# Changes to a minibinder against an archaeal flavodoxin

The target was a flavodoxin from Archaea.

Target sequence: MRKLVAYYSRTGNTRFVAEKIAEQLNADLCEVIDKKNRKGKLIYLTAGYAALREKLTKIEVTKSIQDYDFIIVGSPVWAGKIAPAIRTFLAKNDFSDKNVAFFVTLGGDKPEKALKNMKKAIAPKIPVEELGIINALKNPEEIEEQITTWCKEIQ

Starting binder sequence: GLSEEEVEEIVDEMERKDMDSLEDLRRQRDVVLYMLELNPNDQDLNEHLRAVEEEIEEAKRRERRRRRQ

In silico complex, binder last:
Amino acid sequence: MRKLVAYYSRTGNTRFVAEKIAEQLNADLCEVIDKKNRKGKLIYLTAGYAALREKLTKIEVTKSIQDYDFIIVGSPVWAGKIAPAIRTFLAKNDFSDKNVAFFVTLGGDKPEKALKNMKKAIAPKIPVEELGIINALKNPEEIEEQITTWCKEIQ
Amino acid sequence: GLSEEEVEEIVDEMERKDMDSLEDLRRQRDVVLYMLELNPNDQDLNEHLRAVEEEIEEAKRRERRRRRQ
Repeated sequence: MRKLVAYYSRTGNTRFVAEKIAEQLNADLCEVIDKKNRKGKLIYLTAGYAALREKLTKIEVTKSIQDYDFIIVGSPVWAGKIAPAIRTFLAKNDFSDKNVAFFVTLGGDKPEKALKNMKKAIAPKIPVEELGIINALKNPEEIEEQITTWCKEIQ
Repeated sequence: GLSEEEVEEIVDEMERKDMDSLEDLRRQRDVVLYMLELNPNDQDLNEHLRAVEEEIEEAKRRERRRRRQ
């Protein structure tokens, strides 16, 4: 079984979790790059608004999902929604012959709304497992244990 | 409150320029408030609201001092 962890990260929280999952599963990494020029000191608000309005964006990926059997997809949560880059990735690709798992990273709200939003973006495909990680870079040792447990469940 | 179209216009401006004037700070607050209507317990949004309100109060103080000169 070939495994891929596809993620978008702005501040490193999602990248940290993605890298730990890939290490545990011996999976390849796929960075989903948001090509929209999101510059300025107000980027958090403008990107958050784009996520809130469920906007799509122009993306590039560093790997294709074609050669993988199990795809783990990770997104930060902005205003209760997944990032536009991940929404686009889920919409542009065919996951019908893949097993899929989701994770989200967030800064202190509950993950359930964001995970529901993420599942809707890939409908009707149902992920095999879901994970919400809160404050990944603030508690790295505690988060690594949580990741290890989750990875044993989804293998 | 603001319409969706009004919020979109403000967000477009945020992508193009710095918004540091008192008027611009108030428009930033309005966008944060719009987003909080859908996610009232979002910690990041509430923290941003507190920060922009503090900046607004400081900008008011600077504007009062400037007018006396």

All structures and binding outcomes described here were computed, and none was measured in an experiment.

Design 1. With E8V and M14D, the binder came out far behind the starting design, our first template, in the prediction. In the binder's first helix, Glu8 had hydrogen-bonded to and lain against target Tyr49 while forming a salt bridge with Lys55. Met14 had rested on target Leu42, Leu45 and Thr46. The variant could not be placed reliably. Valine cannot make those polar bonds, and aspartate brings charge to a greasy patch, so either change could have been responsible.

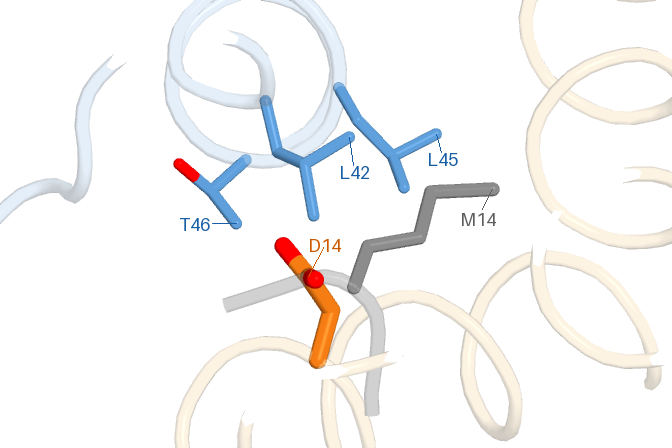
M14D near target Leu42, Leu45 and Thr46, with the old side chain gray, the new one orange and target residues blue. These views use one predicted model apiece and draw its polar contacts as dashes; the text follows the consensus of the predictions, so the two can differ.

Design 2. V7E and E8F sharply reduced predicted binding, again leaving no dependable model of the complex. Binder Val7 and Glu8 had both leaned on target Tyr49. This pair put a charge where a small hydrophobic group had met the ring and removed the acid that paired with target Lys55, though the two effects could not be separated.

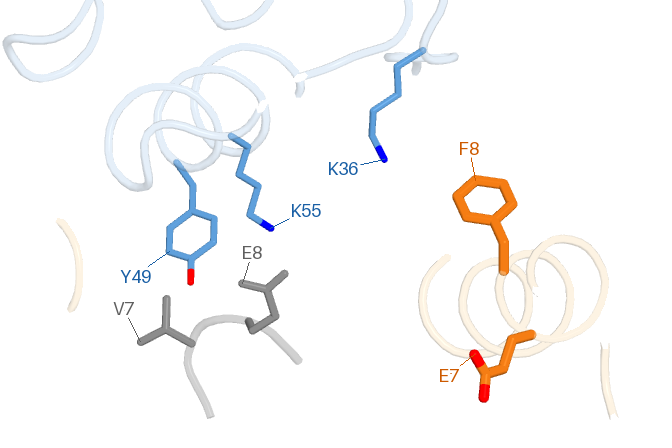
E8F and V7E near target Lys36, Tyr49 and Lys55, with the variant laid onto the earlier design's pose.

Design 3. After L25Y and H48I, the modelled interface improved. Leu25, in the binder's second helix, had made no consistent contact, whereas Tyr25 reached target Leu42. In the third helix, His48 had touched target Tyr44, and Ile48 covered target Leu45 as well. Binder Val52 also met Leu42, while binder Asp20 lost its salt bridge to Lys41. Better coverage of these leucines probably outweighed that loss, and both changes entered the template.

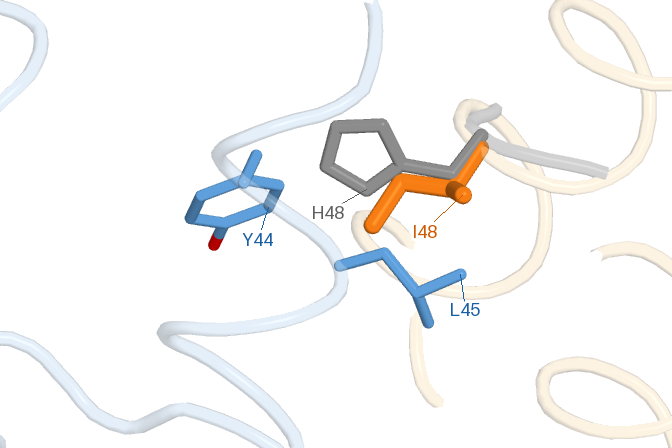
H48I near target Tyr44 and Leu45, with the old binder laid onto the new pose.

Design 4. Predicted affinity fell steeply with V31F and D44L. Binder Val31, in the second helix, had sat against target Leu45, and binder Asp44, in the third, against target Tyr44. No trustworthy arrangement emerged for the variant. A phenyl ring may have been too large for the valine's space, but this design alone could not assign the blame.

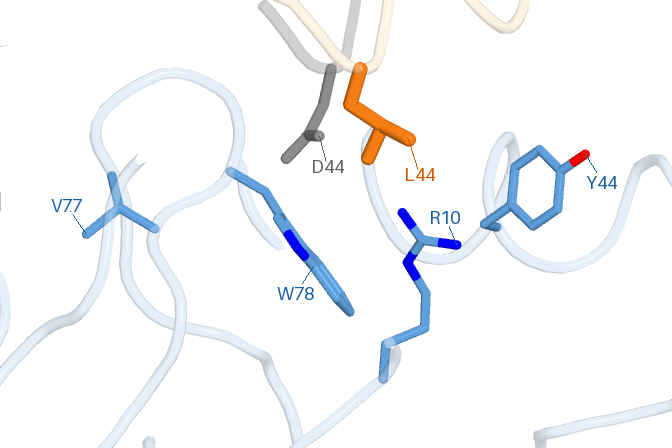
D44L near target Arg10, Tyr44, Val77 and Trp78.

Design 5. L45W and E55D, both in the third helix, left the modelled interface much worse. Binder Leu45 had only grazed target Ala79, whereas tryptophan pressed on target Leu45 and Gly48. Binder Asp55 kept the glutamate's salt bridge to target Lys41 and also lay against it. Elsewhere, binder Tyr25 left target Leu42, Met35 left Gly48, and Asn39 lost its hydrogen bond to the Ala79 backbone. The bulky indole may have made its contacts at the expense of the wider fit.

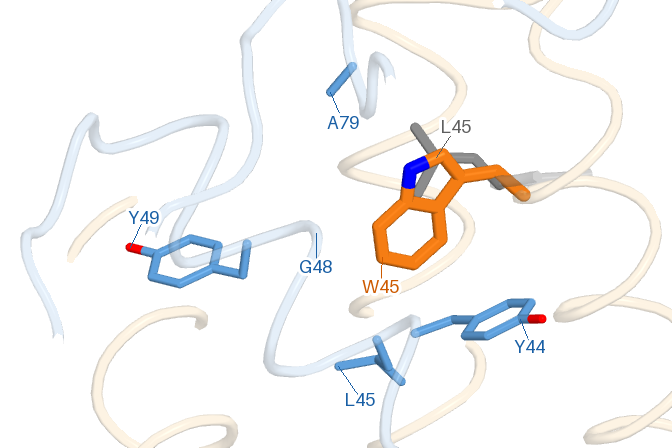
L45W near target Tyr44, Leu45, Gly48, Tyr49 and Ala79.

Design 6. The combination of E8F and E15Q came out far behind in the prediction, with no reliable docked structure. Glu15, in the binder's first helix, had formed salt bridges with target Lys36 and Arg38 and touched Thr46. Neutralizing both it and Glu8 removed acids facing a basic part of the target, a plausible cause.

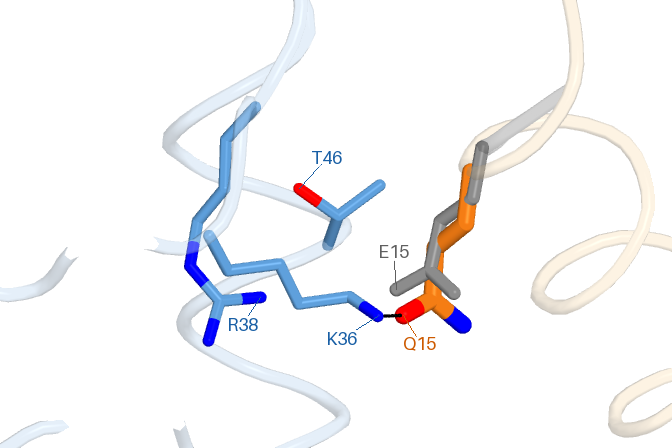
E15Q near target Lys36, Arg38 and Thr46.

Design 7. V7T left predicted binding essentially unchanged. Threonine, close to valine in shape, rested on target Tyr49 just as valine had, suggesting that this site could accept a small polar group. Binder Asp44 and Leu45 picked up contacts with target Trp78 and Ala79, respectively, without evident benefit. The template kept Val7.

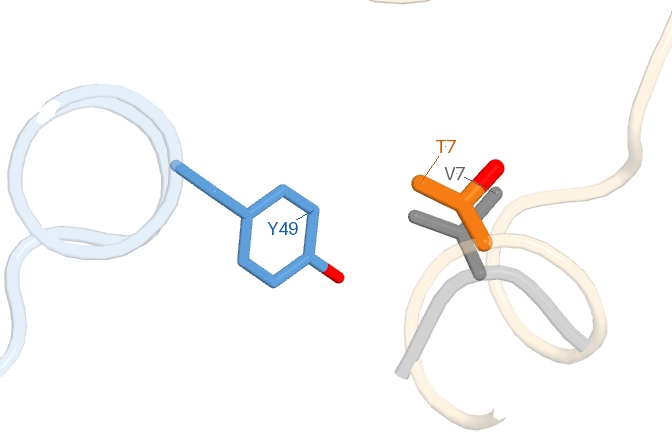
V7T near target Tyr49.

Design 8. E15R alone caused a large fall in predicted affinity. Where binder Glu15 had paired with target Lys36 and Arg38, arginine put a positive charge close to both, and to Lys55. It did lie against Lys36, and binder Leu45 gained contact with target Ala79, but exchanging attraction for repulsion most likely dominated.

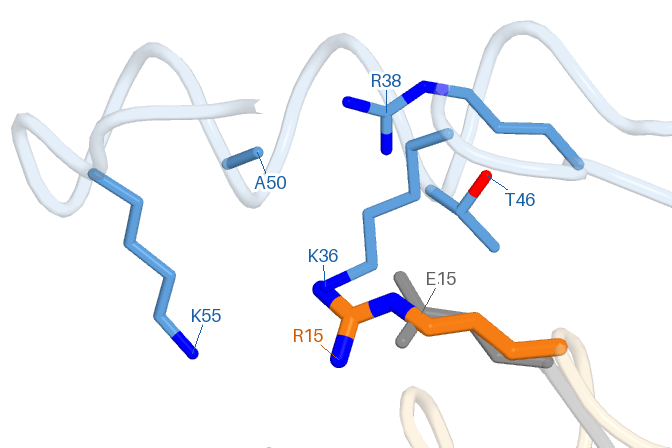
E15R near target Lys36, Arg38, Thr46, Ala50 and Lys55.

Design 9. With E15Q and Q43S, predicted binding was reduced. Binder Gln15 still touched target Thr46, but offered only a hydrogen bond to Lys36 in place of the salt bridges. In the third helix, Ser43 stayed against target Gly107 but lacked the hydrogen bond Gln43 had made to its backbone. Either loss could have mattered. Since a complex was still modelled here, E15Q alone probably did not explain design 6.

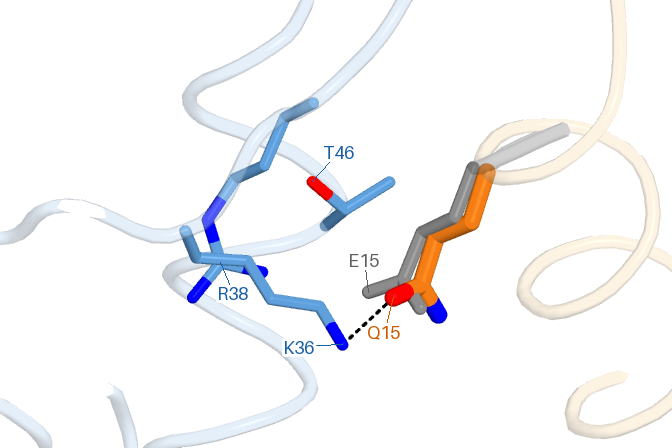
E15Q near target Lys36, Arg38 and Thr46.

Design 10. The modelled interface deteriorated with Q28M and Q43L. Gln28, in the binder's second helix, had just brushed target Leu42 and Leu45, and methionine made firmer contact with Leu45. Binder Leu43, however, only skimmed target Gly107 and Gly108, and its side chain could not hydrogen-bond. Losing that backbone bond was a feature shared with design 9, although neither design isolated it.

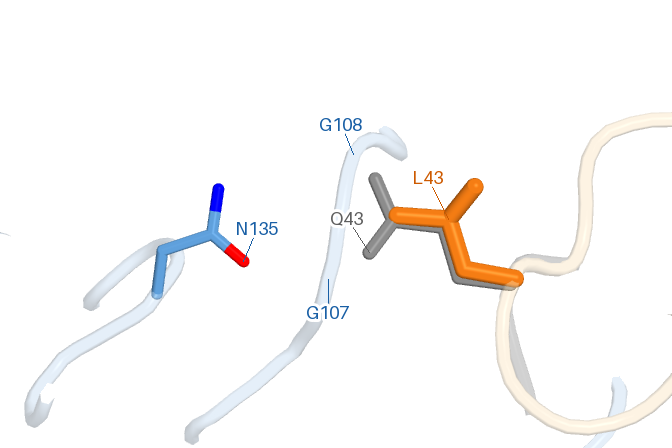
Q43L near target Gly107, Gly108 and Asn135.

Design 11. Q28E and I48Y came out behind the template in the prediction. Binder Glu28 placed an acid against hydrophobic target Leu42, while Tyr48 kept the isoleucine's partners, target Tyr44 and Leu45. Contacts shifted around them: binder Met14 and Met19 met target Leu42 as Tyr25 and Val52 left it, Tyr34 reached Tyr49, and Gln43 drew away from Gly107. The new charge or the larger ring may have unsettled the packing.

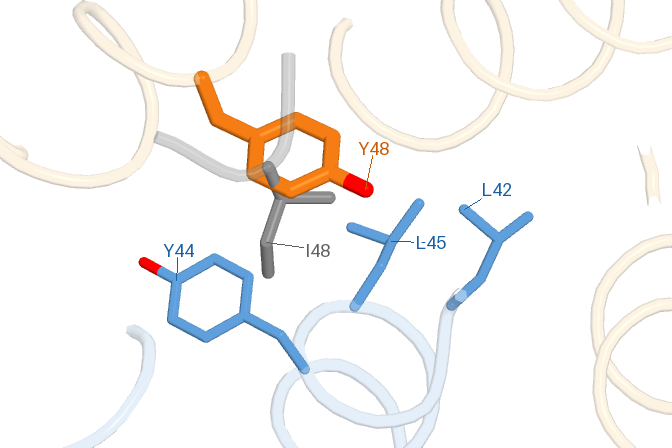
I48Y near target Leu42, Tyr44 and Leu45.

Design 12. Predicted affinity rose with E4V and Y34W. Early in the first helix, Val4 gave up the glutamate's salt bridge and scarcely reached target Arg53 or Tyr49. In the second helix, Tyr34 had only grazed target Leu52, whereas Trp34 lay against Tyr49. Binder Met35 also traded contact with target Gly48 for Leu45. Added hydrophobic packing was a plausible explanation, but neither change was tested alone. Both were carried into the template.

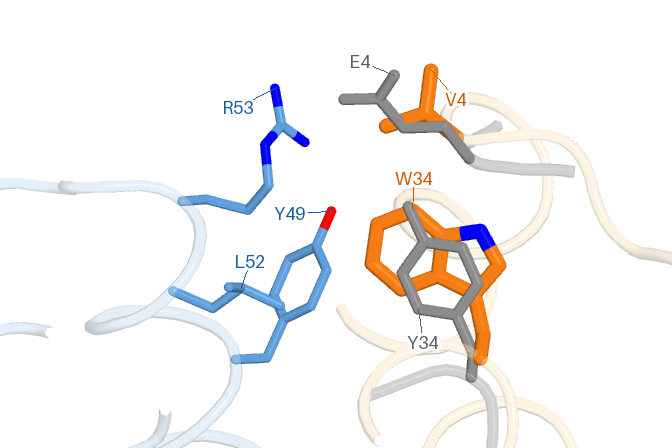
E4V and Y34W near target Tyr49, Leu52 and Arg53.

Design 13. Q28F, on its own, greatly reduced predicted binding. The ring turned binder Gln28's marginal contacts with target Leu42 and Leu45 into full ones, and binder Met35 regained Gly48, while binder Asp44 lost a salt bridge to target Arg10. These contacts did not readily explain so large a drop. Still, methionine, glutamate and phenylalanine at position 28 had each appeared in a design predicted to be weaker.

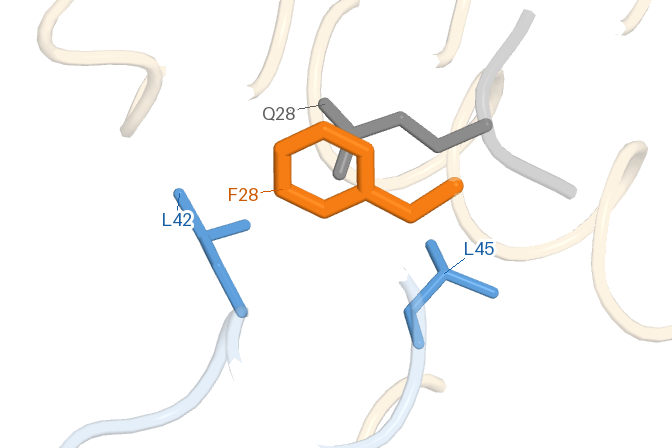
Q28F near target Leu42 and Leu45.

Design 14. With D44F, the binder came out far ahead in the prediction. Binder Asp44 had formed a salt bridge with target Arg10, whereas phenylalanine nestled among Arg10, Tyr44, Gly48 and Trp78. Binder Glu47 took over the pairing with Arg10, and binder Asp42 gained a hydrogen bond to the Gly80 backbone, although binder Glu15 lost contact with Thr46. A hydrophobic group apparently suited this aromatic-lined site, with a neighbor supplying the charge. This became the template.

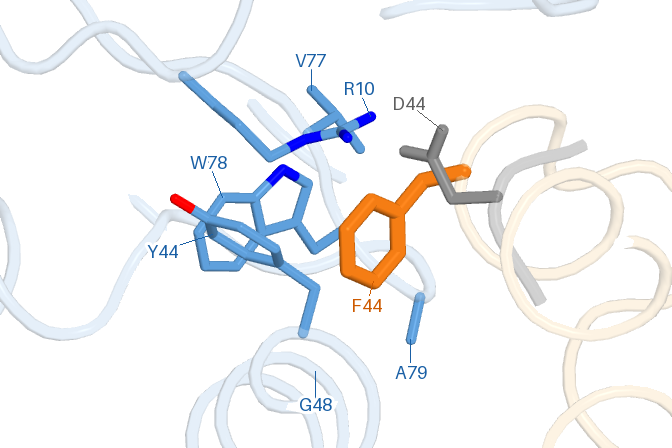
D44F near target Arg10, Tyr44, Gly48, Val77, Trp78 and Ala79.

Design 15. K17H and A51S made no appreciable difference to predicted affinity. Binder position 17, in a loop, barely reached target Lys39 before or after, and the same held for position 51, in the third helix, and target Leu42. Both seemed too peripheral for these changes to matter, and neither was kept.

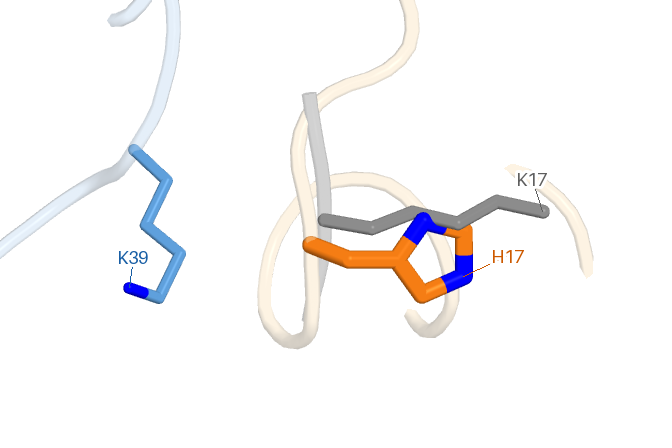
K17H near target Lys39.

Design 16. After F44L, predicted binding stayed about level. Binder Leu44 retained contact with target Arg10, Tyr44 and Trp78, though not Gly48. Binder Gln28 settled against target Leu42, and binder Asp42 lost its bond to Gly80. The site thus appeared to want a sizeable hydrophobic group, not necessarily a ring. This also pointed to V31F as the likelier problem in design 4, albeit on a different template. Phe44 was retained.

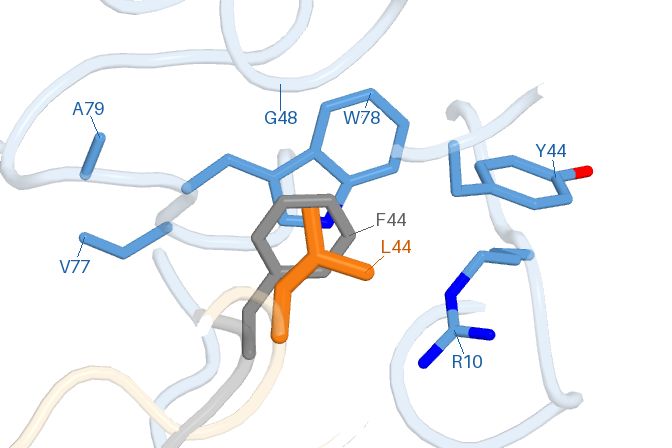
F44L near target Arg10, Tyr44, Gly48, Val77, Trp78 and Ala79.

Design 17. The modelled interface neither improved nor deteriorated noticeably with V11I and D42E. In the first helix, Ile11 added target Thr46 to the valine's contact with Tyr49. In the loop before the third helix, Glu42 preserved the aspartate's hydrogen bonds to the backbone of target Ala79 and Gly80 and also lay against Ala79. Binder Glu8 lost its salt bridge to target Lys55. These conservative changes seemed tolerated together, but the template stood.

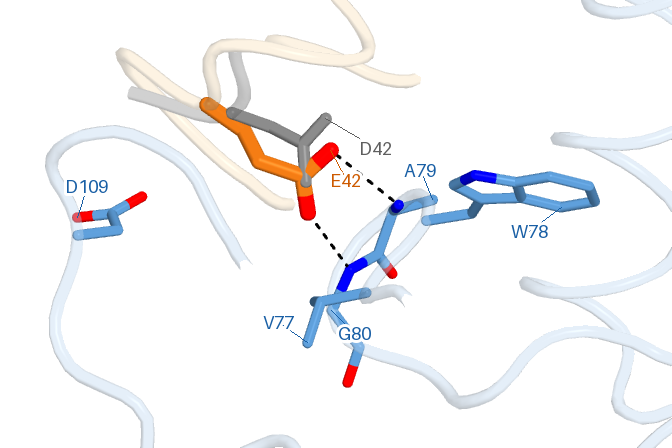
D42E near target Val77, Trp78, Ala79, Gly80 and Asp109.

Design 18. E8D left predicted affinity much as it was. The shorter acid kept binder Glu8's hydrogen bond to target Tyr49 and its salt bridge to Arg53, while giving up the packing on Tyr49 and the pairing with Lys55. The retained polar bonds were apparently enough, and the template stayed the same.

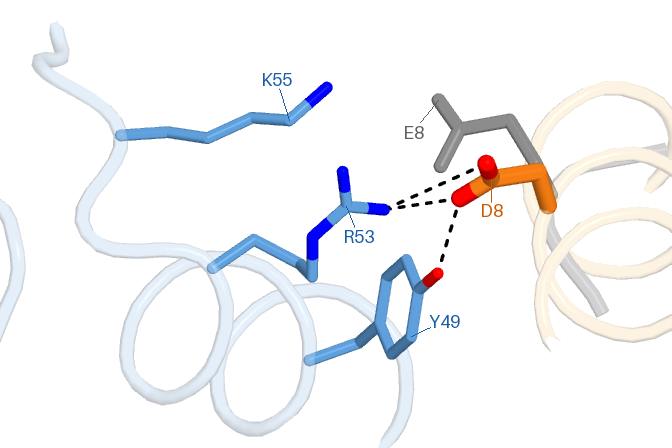
E8D near target Tyr49, Arg53 and Lys55.

The best overall was design 14, carrying E4V, L25Y, Y34W, D44F and H48I. It came out far ahead of the starting binder in the prediction, with a confidently modelled interface.

Final binder sequence: GLSVEEVEEIVDEMERKDMDSLEDYRRQRDVVLWMLELNPNDQFLNEILRAVEEEIEEAKRRERRRRRQ

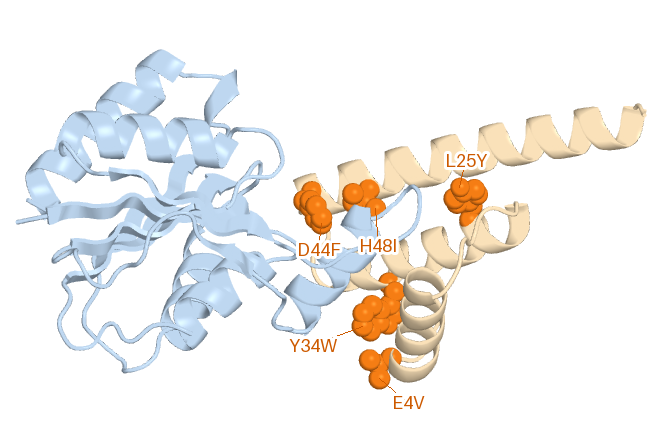
The whole final complex, with the target pale blue, the binder pale orange and side chains that differ from the start shown as orange spheres.

Taken together, the predictions favored hydrophobic coverage of the target's surface from Leu42 to Leu52. Binder Tyr25 and Val52 covered target Leu42, while Met14, Val31, Val32, Met35 and Ile48 gathered around target Leu45. Binder Val7, Val11 and Met35 met target Tyr49, and Met35 and Leu38 met Leu52. The clearest single gain came from a hydrophobic side chain at binder position 44, against target Arg10, Tyr44 and Trp78, where phenylalanine and leucine served about equally.

Around that core, the predictions favored acids facing the target's basic residues: glutamate or aspartate at binder position 8 by Tyr49 and Arg53, Glu15 by Lys36, Glu47 by Arg10 and Glu55 by Lys41. Aspartate or glutamate at binder position 42 suited the backbone of target Ala79 and Gly80, and the models tentatively supported keeping binder Gln43 beside Gly107.

The predictions most clearly disfavored arginine at binder position 15 and phenylalanine at 28. On evidence from paired changes only, they also argued against removing the acid at 8, placing acids at 7 or 14, and putting large rings at 31 or 45. Extra contact alone was a poor guide, since several bulkier side chains touched more of the target in designs whose predicted binding was reduced.